# A nanobody against 6-carboxytetrahydropterin synthase

## The starting interface

The starting design was a 118-residue nanobody, modelled with its three CDR loops against 6-carboxytetrahydropterin synthase from Phytoactinopolyspora mesophila. All structures and outcomes here are model predictions, not experimental results.

Target sequence: MSIHIDHDHMISRASTHHARRVHGHDWEVSWLPEQQLTRNKAITAMTLAEIVATKTADGGLHCDDPDWSLIDTLASELGLTGPAAVASLGA

Starting nanobody: QVQLVQSGGGLVQAGGSLRLSCAASVRISSLFSVGWYRQAPGKQRELVADIARFGIIDYADSGKGRFTISRDNAKNTVYLQMNRLKPEDTAVYYCHASVSSSSSYEAWGQGTQVTVSS

Structure prediction before any mutation:
């Protein structure tokens, strides 16, 4: 996992997505625009972005990929299905 | 119902070192995050360091380069190694755990005083 967190930002070496702290304890994540997230949800969102970016670099995320179970779980923590989250990450 | 039991702390001269320990009543690997906050008199409680799931570590700027967080999953214990301590590090240090991404279930240790004399 190559996610780095400091006071104001979360970045990933695998993904171009990022998170930014906005209102004291709230975060915004680049692939979930106009949503204020708790720190834990921002970490979840960045973890999901890194997983999908890594899969894209490794030849793509195929429908039978075993990582869909993890993707579905992390997406559900954000109120999304796995496919919806992957679509948002690619937009 | 996560219980966090702290040990370590005390009085140390500036430039010295301390290691804080925090034992959890559940597997640390099942927690979203575990780490340390501190509160100096008249100040708000602030993050010092934590380890989130997937090994993601966050250090506050005040201790970056001097403090190291680590965990021993076999002992259900998280550690904060504090080196090159300064009087400004004087505070009550609290172990903290977050159970899930909802953050509705947080646990706090009892607190331990760290006093750094000049």
């Amino acid at each position: 996992m190559s996610i780095h967190i400091d006071h104001d930002h979360m970045i990933s070496r695998a993904s171009t997505h990022h998170a930014r702290r906005v209102h004291g304890h709230d975060w915004e994540v680049s692939w979930l625009p106009e949503q204020q997230l708790t720190r834990n949800k921002a970490i979840t969102a960045m973890t999901l972005a890194e997983i999908v970016a890594t899969k894209t670099a490794d030849g793509g995320l195929h429908c039978d990929d075993p990582d869909w179970s993890l993707i579905d779980t992390l997406a559900s923590e954000l109120g999304l299905t796995g496919p919806a989250a992957v679509a948002s990450l690619g937009a | 119902q996560v219980q966090l039991v702290q040990s370590g702390g005390g009085l140390v001269q500036a430039g010295g070192s301390l290691r804080l320990s925090c034992a959890a009543s559940v597997r640390i690997s099942s927690l979203f995050s575990v780490g340390w906050y501190r509160q100096a008199p008249g100040k708000q409680r602030e993050l010092v360091a934590d380890i989130a799931r997937f090994g993601i570590i966050d250090y506050a700027d005040s201790g970056k380069g001097r403090f190291t967080i680590s965990r021993d999953n076999a002992k259900n214990t998280v550690y904060l190694q504090m080196n090159r301590l300064k009087p400004e590090d004087t505070a009550v240090y609290y172990c903290h755990a977050s159970v899930s991404s909802s953050s509705s279930y947080e646990a706090w240790g009892q607190g331990t005083q760290v006093t750094v004399s000049s």

Numbering is sequential along each chain, without antibody conventions. In CDR1, F32 rested on the target's helical N40 and I43. In CDR2, D50 and D58 formed salt bridges with target R39, while R53 paired with target E77 and hydrogen-bonded to T44. Binder F54 covered target M1 and T47, and I56 lay against M1 and the strand residues I3 and I5. In CDR3, S98, S100 and S101 gathered around target N40.

Each round mutated the template, the best nanobody so far, and was compared with it.

## The loops around target R39 and N40

In round 1, S33A/S98D was predicted to be detrimental to binding. D98 kept the hydrogen bond to target N40, and A33 only grazed R39. The framework gained polar contacts with target D6 and H7, but F32, I56 and S101 each lost packing, apparently a poor exchange.

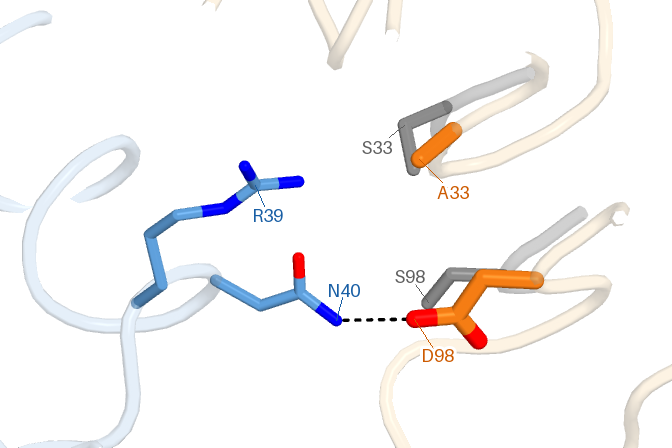
S33A/S98D near target R39 and N40, with old side chains gray, new ones orange and target residues blue. The close-ups each come from a single predicted structure, whose polar contacts are dashed; the text goes by what most predictions agree on, which may be fewer bonds.

Our model estimated that round 2's F32T/R53S/D58N/S101G greatly diminished binding. No reliable pose emerged. The mutations removed an aromatic ring and the charges that had paired with target E77 and R39, so several losses could have contributed.

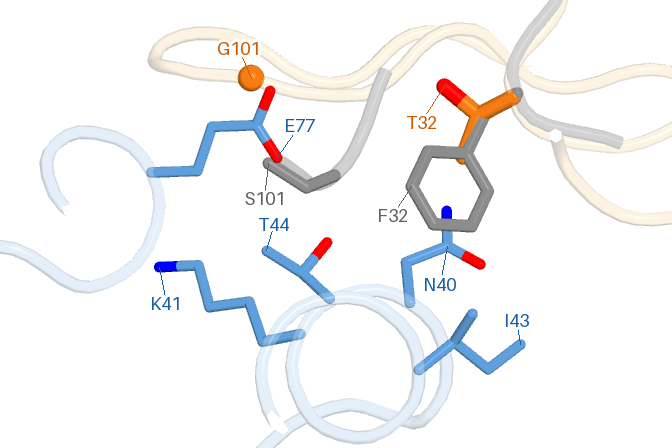
F32T/S101G overlaid on the template's pose, near target N40, I43 and E77.

The interaction made by round 3's D50F/S101W variant lost much of its predicted strength, and its placement was uncertain. Phenylalanine could not replace the salt bridge to target R39, and tryptophan may have crowded N40.

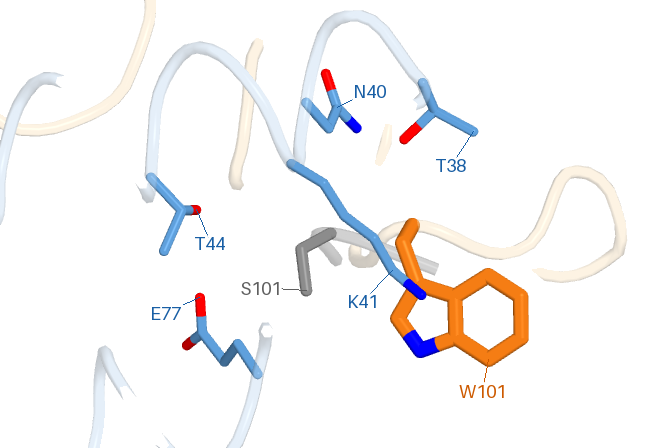
S101W overlaid on the template's pose, near target N40, K41 and E77.

Predicted binding after R53V/S101Q, in round 4, deteriorated sharply, leaving no dependable pose. Valine offered neither the charge nor the hydrogen bonding that arginine had brought to target E77 and T44, though glutamine's part could not be separated.

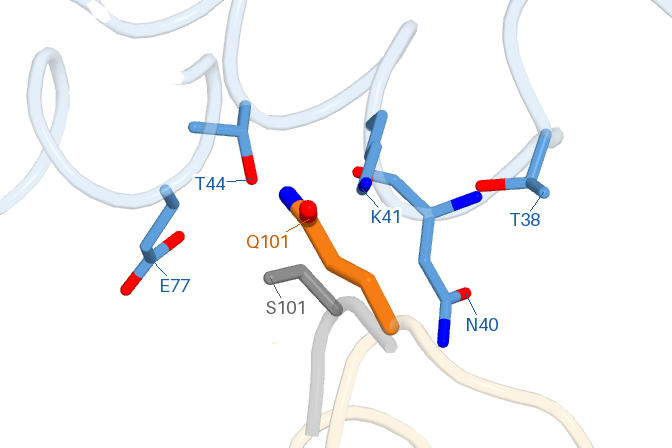
S101Q overlaid on the template's pose, near target N40, K41 and E77.

In simulations of the complex, round 5's S98T/S100G variant was predicted to bind far less favorably than the template. Both hydrogen bonds to target N40 survived, although binder I56 lost touch with target M1. The contacts hardly explained so large a decline.

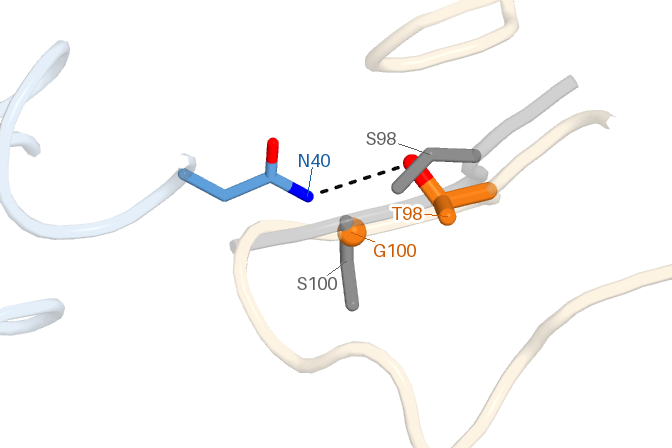
S98T/S100G beside target N40.

What F32A/F54V/D58Y/S101N did in round 6 was greatly reduce predicted binding. The model could not place this variant confidently. Shrinking both phenylalanines probably sacrificed packing on target I43, M1 and T47, while tyrosine removed a charge facing R39.

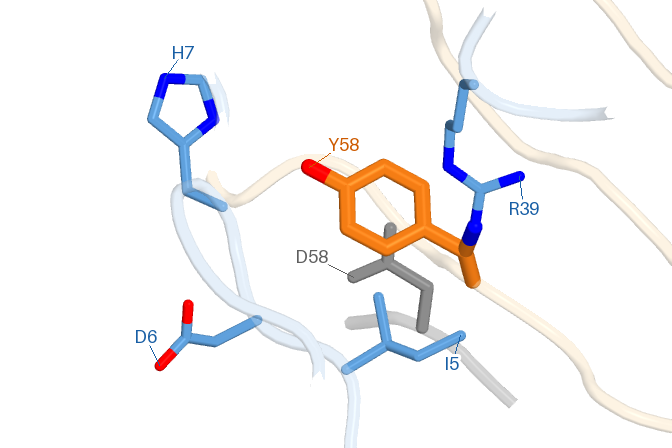
D58Y near target I5, D6, H7 and R39.

For binding to the target, round 7's S100T/S101R was predicted to be strongly detrimental. The pose became uncertain. Threonine retained the backbone group that had bonded to target N40, whereas arginine brought bulk and positive charge near target K41, a plausible conflict.

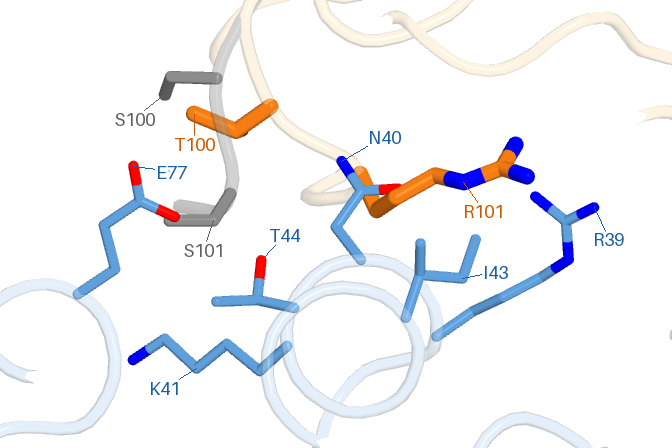
S100T/S101R overlaid on the template's pose, near target N40, K41 and E77.

Our model estimated that D50A/F54Y/S98F/S101Y, in round 8, severely diminished binding. It found no convincing arrangement. The salt bridge from D50 to target R39 was no longer possible, and rings replaced small serines beside target N40, perhaps overfilling that space.

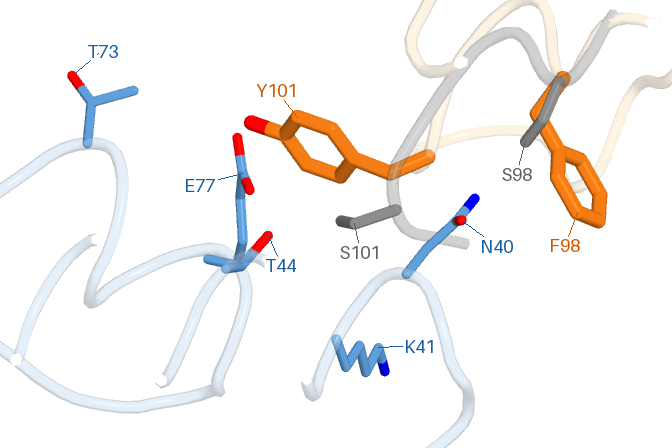
S98F/S101Y overlaid on the template's pose, near target N40, K41 and T44.

Round 9's F32L/D50S/S100D/S101P variant lost considerable predicted strength against the template and had no settled pose. Another charge facing target R39 was given up, and proline may have distorted the loop at N40.

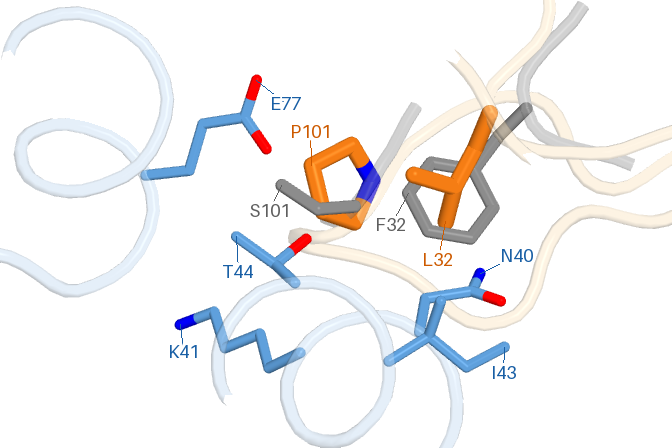
F32L/S101P near target N40, I43 and E77.

## The tip of CDR3

Predicted binding after S101A/S102D, in round 10, improved. Whereas S101 had rested on target N40, A101 packed against E77, and the previously unengaged position 102 now brushed K41. A methyl group may have suited the carbon portion of the glutamate, with aspartate complementing the nearby lysine. This variant became the template.

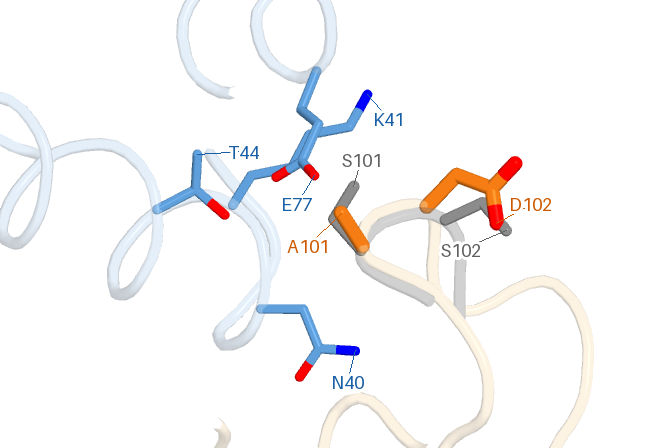
S101A/S102D near target N40, K41 and E77.

In the modelled complex, round 11's S98N/A101V variant was expected to bind far less favorably than the template. V101 traded target E77 for packing on N40 and K41 and a backbone hydrogen bond to T38. However, N98 lost the hydrogen bond to N40, and binder F32 slipped off target I43. Those losses may have outweighed the new contacts.

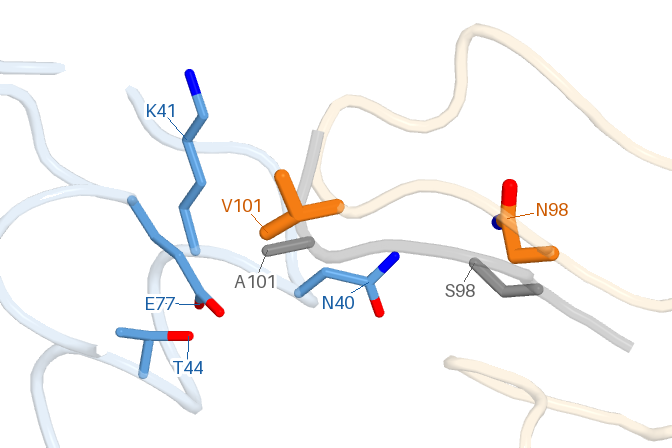
S98N/A101V near target N40, K41 and E77.

## The nonpolar surface beneath CDR1 and CDR2

What F32L/F54M did in round 12 was sharply reduce predicted binding, with no trustworthy pose remaining. Both replacements were hydrophobic, suggesting that at least one flat ring mattered for its shape, over target I43 or over M1 and T47.

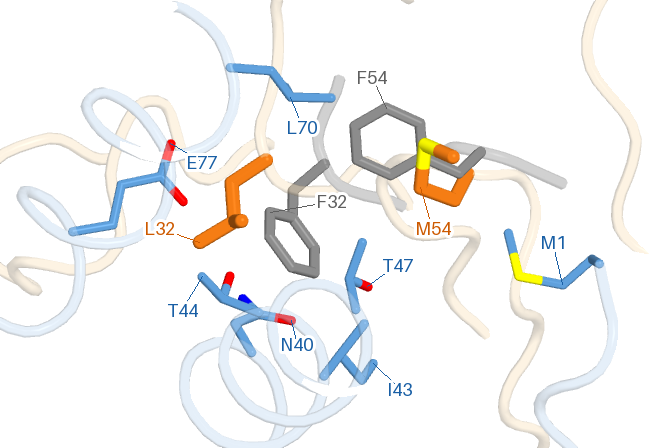
F32L/F54M near target M1, N40, I43 and T47.

Round 13's F54S/S98D was predicted to be highly detrimental, and the nanobody's position was unresolved. D98 had still bonded to target N40 in round 1, which cast more suspicion on the loss of the ring covering M1 and T47.

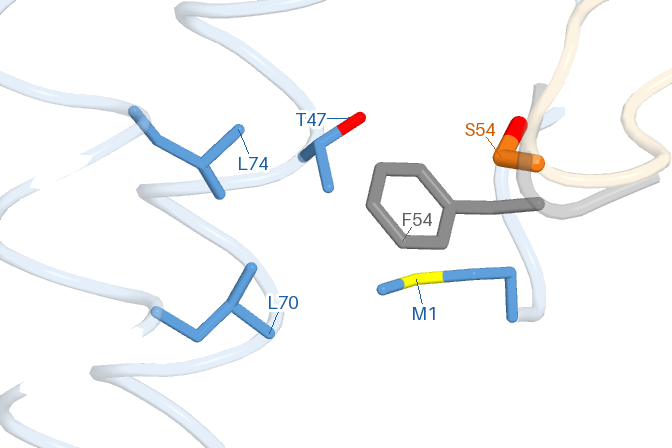
F54S overlaid on the template's pose, near target M1, T47 and L70.

Our model estimated that round 14's R53H/I56N greatly diminished binding. No credible pose resulted. Histidine, shorter and mostly neutral, was an unlikely partner for target E77, and polar asparagine seemed ill suited to I3 and I5.

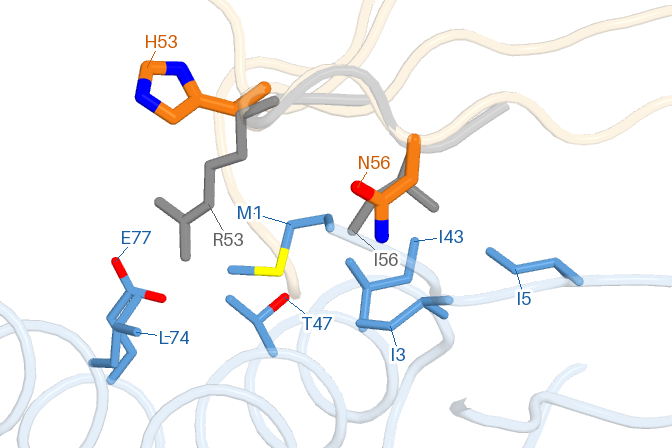
R53H/I56N overlaid on the template's pose, near target I3, I5 and E77.

The interaction made by round 15's R53M/I57L variant was computed to be far weaker than the template's. M53 packed against target I43, T44, T47 and L74, and binder F54 reached target L70. Position 57 still only skimmed I5. The added packing apparently could not repay the lost salt bridge to E77 and hydrogen bond to T44.

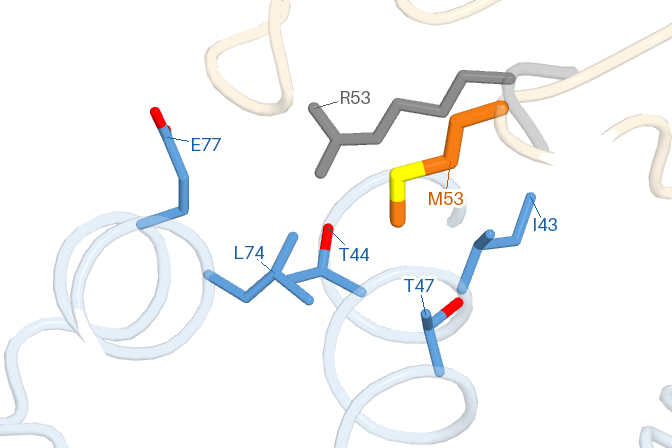
R53M among target I43, T44, T47, L74 and E77.

Predicted binding after F32W/F54L, in round 16, deteriorated markedly, and the pose was doubtful. Tryptophan may have been too large against target N40 and I43, or leucine too small to cover M1 and T47.

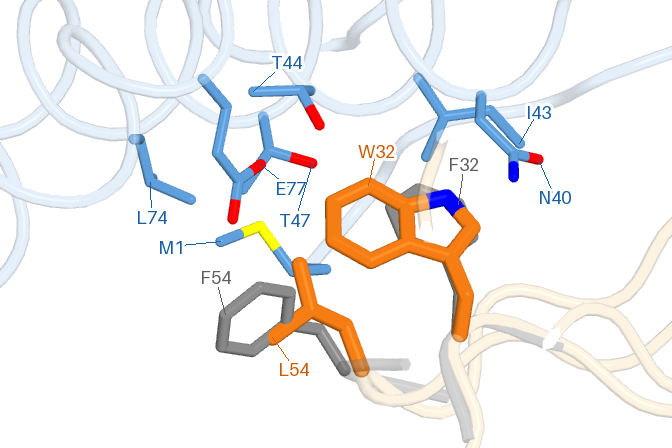
F32W/F54L overlaid on the template's pose, near target M1, N40, I43 and T47.

## The edge of CDR2 and the CDR3 loop

In simulations, round 17's D58S/V99I/S100T/S103P variant was predicted to bind more favorably than the template. S58 stayed against target I5 and replaced the salt bridge to R39 with a hydrogen bond, while I99 made no steady contact. The backbone hydrogen bond to target N40 passed from position 100 to A101, and P103 exchanged its predecessor's bond to N40 for packing on T38. Binder F54 also reached target L70.

Proline may have steadied the loop, and serine removed a negative charge near target D6, but neither effect was isolated. All four mutations were carried forward.

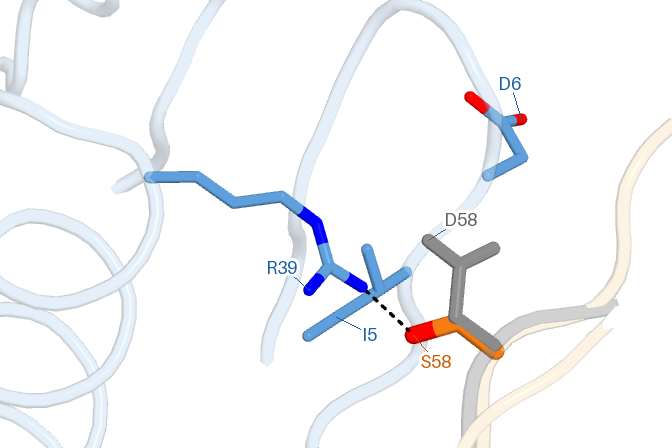
D58S near target I5, D6 and R39.

What G55D/A101V did in round 18 was boost predicted binding. Position 55 made no steady contact before or after. V101 kept alanine's backbone bond to target N40 and its packing on E77, and added packing on N40 and K41. Valine thus seemed the likelier contributor. Unlike in round 11, it had S98 and a remodelled loop around it, which may explain the contrast. This variant became the template.

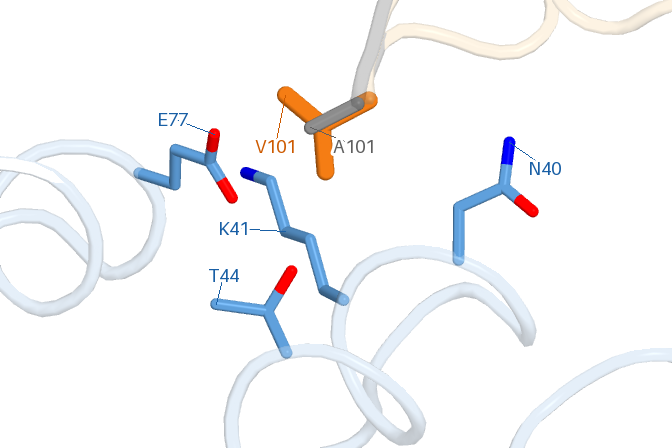
A101V near target N40, K41 and E77.

For binding to the target, round 19's S58D/V101G was predicted to be strongly detrimental. D58 restored the salt bridge to target R39, and binder D61 no longer sat near the like-charged target D6. Yet G101 merely grazed N40, losing the backbone bond and the packing on N40, K41 and E77, the probable main cost.

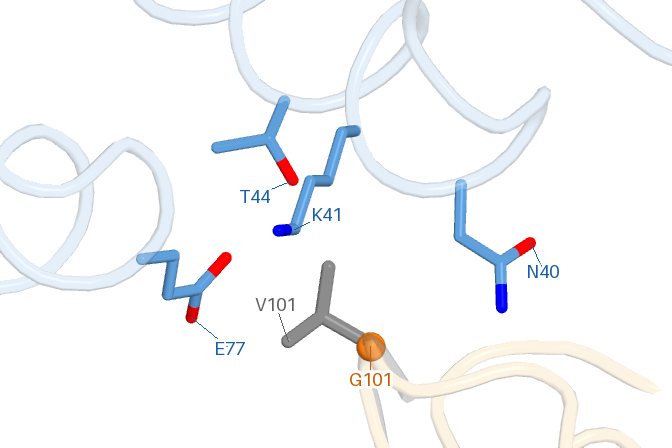
V101G near target N40, K41 and E77.

## What the target wants

The best design came from round 18. It carried G55D/D58S/V99I/S100T/S101V/S102D/S103P, had a confidently modelled interface, and was predicted to bind far better than the start.

Final nanobody: QVQLVQSGGGLVQAGGSLRLSCAASVRISSLFSVGWYRQAPGKQRELVADIARFDIISYADSGKGRFTISRDNAKNTVYLQMNRLKPEDTAVYYCHASITVDPSYEAWGQGTQVTVSS

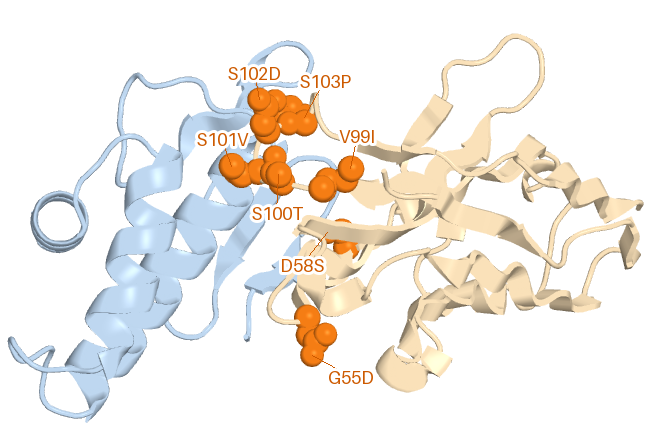
The final complex, with the target pale blue, the binder pale orange and side chains that differ from the start as orange spheres.

Because mutations always came in groups, preferences at single positions remain inferences. The predictions favored an acidic D50 facing target R39 and a long, basic R53 reaching target E77 and T44. They also favored phenylalanine at 32, over target N40 and I43, and at 54, over M1, T47 and L70, with hydrophobic I56 against M1, I3 and I5. At 58, a neutral serine hydrogen-bonding to target R39 sufficed.

In CDR3, the predictions favored a small hydrogen-bonding S98 at target N40, a compact nonpolar residue at 101 against N40, K41 and E77, and P103 on T38. Valine suited 101 when the surrounding loop supported it. The predictions argued against glycine or bulky residues there, against replacing either phenylalanine, and against surrendering the charge of D50 or R53, even for extra hydrophobic contact.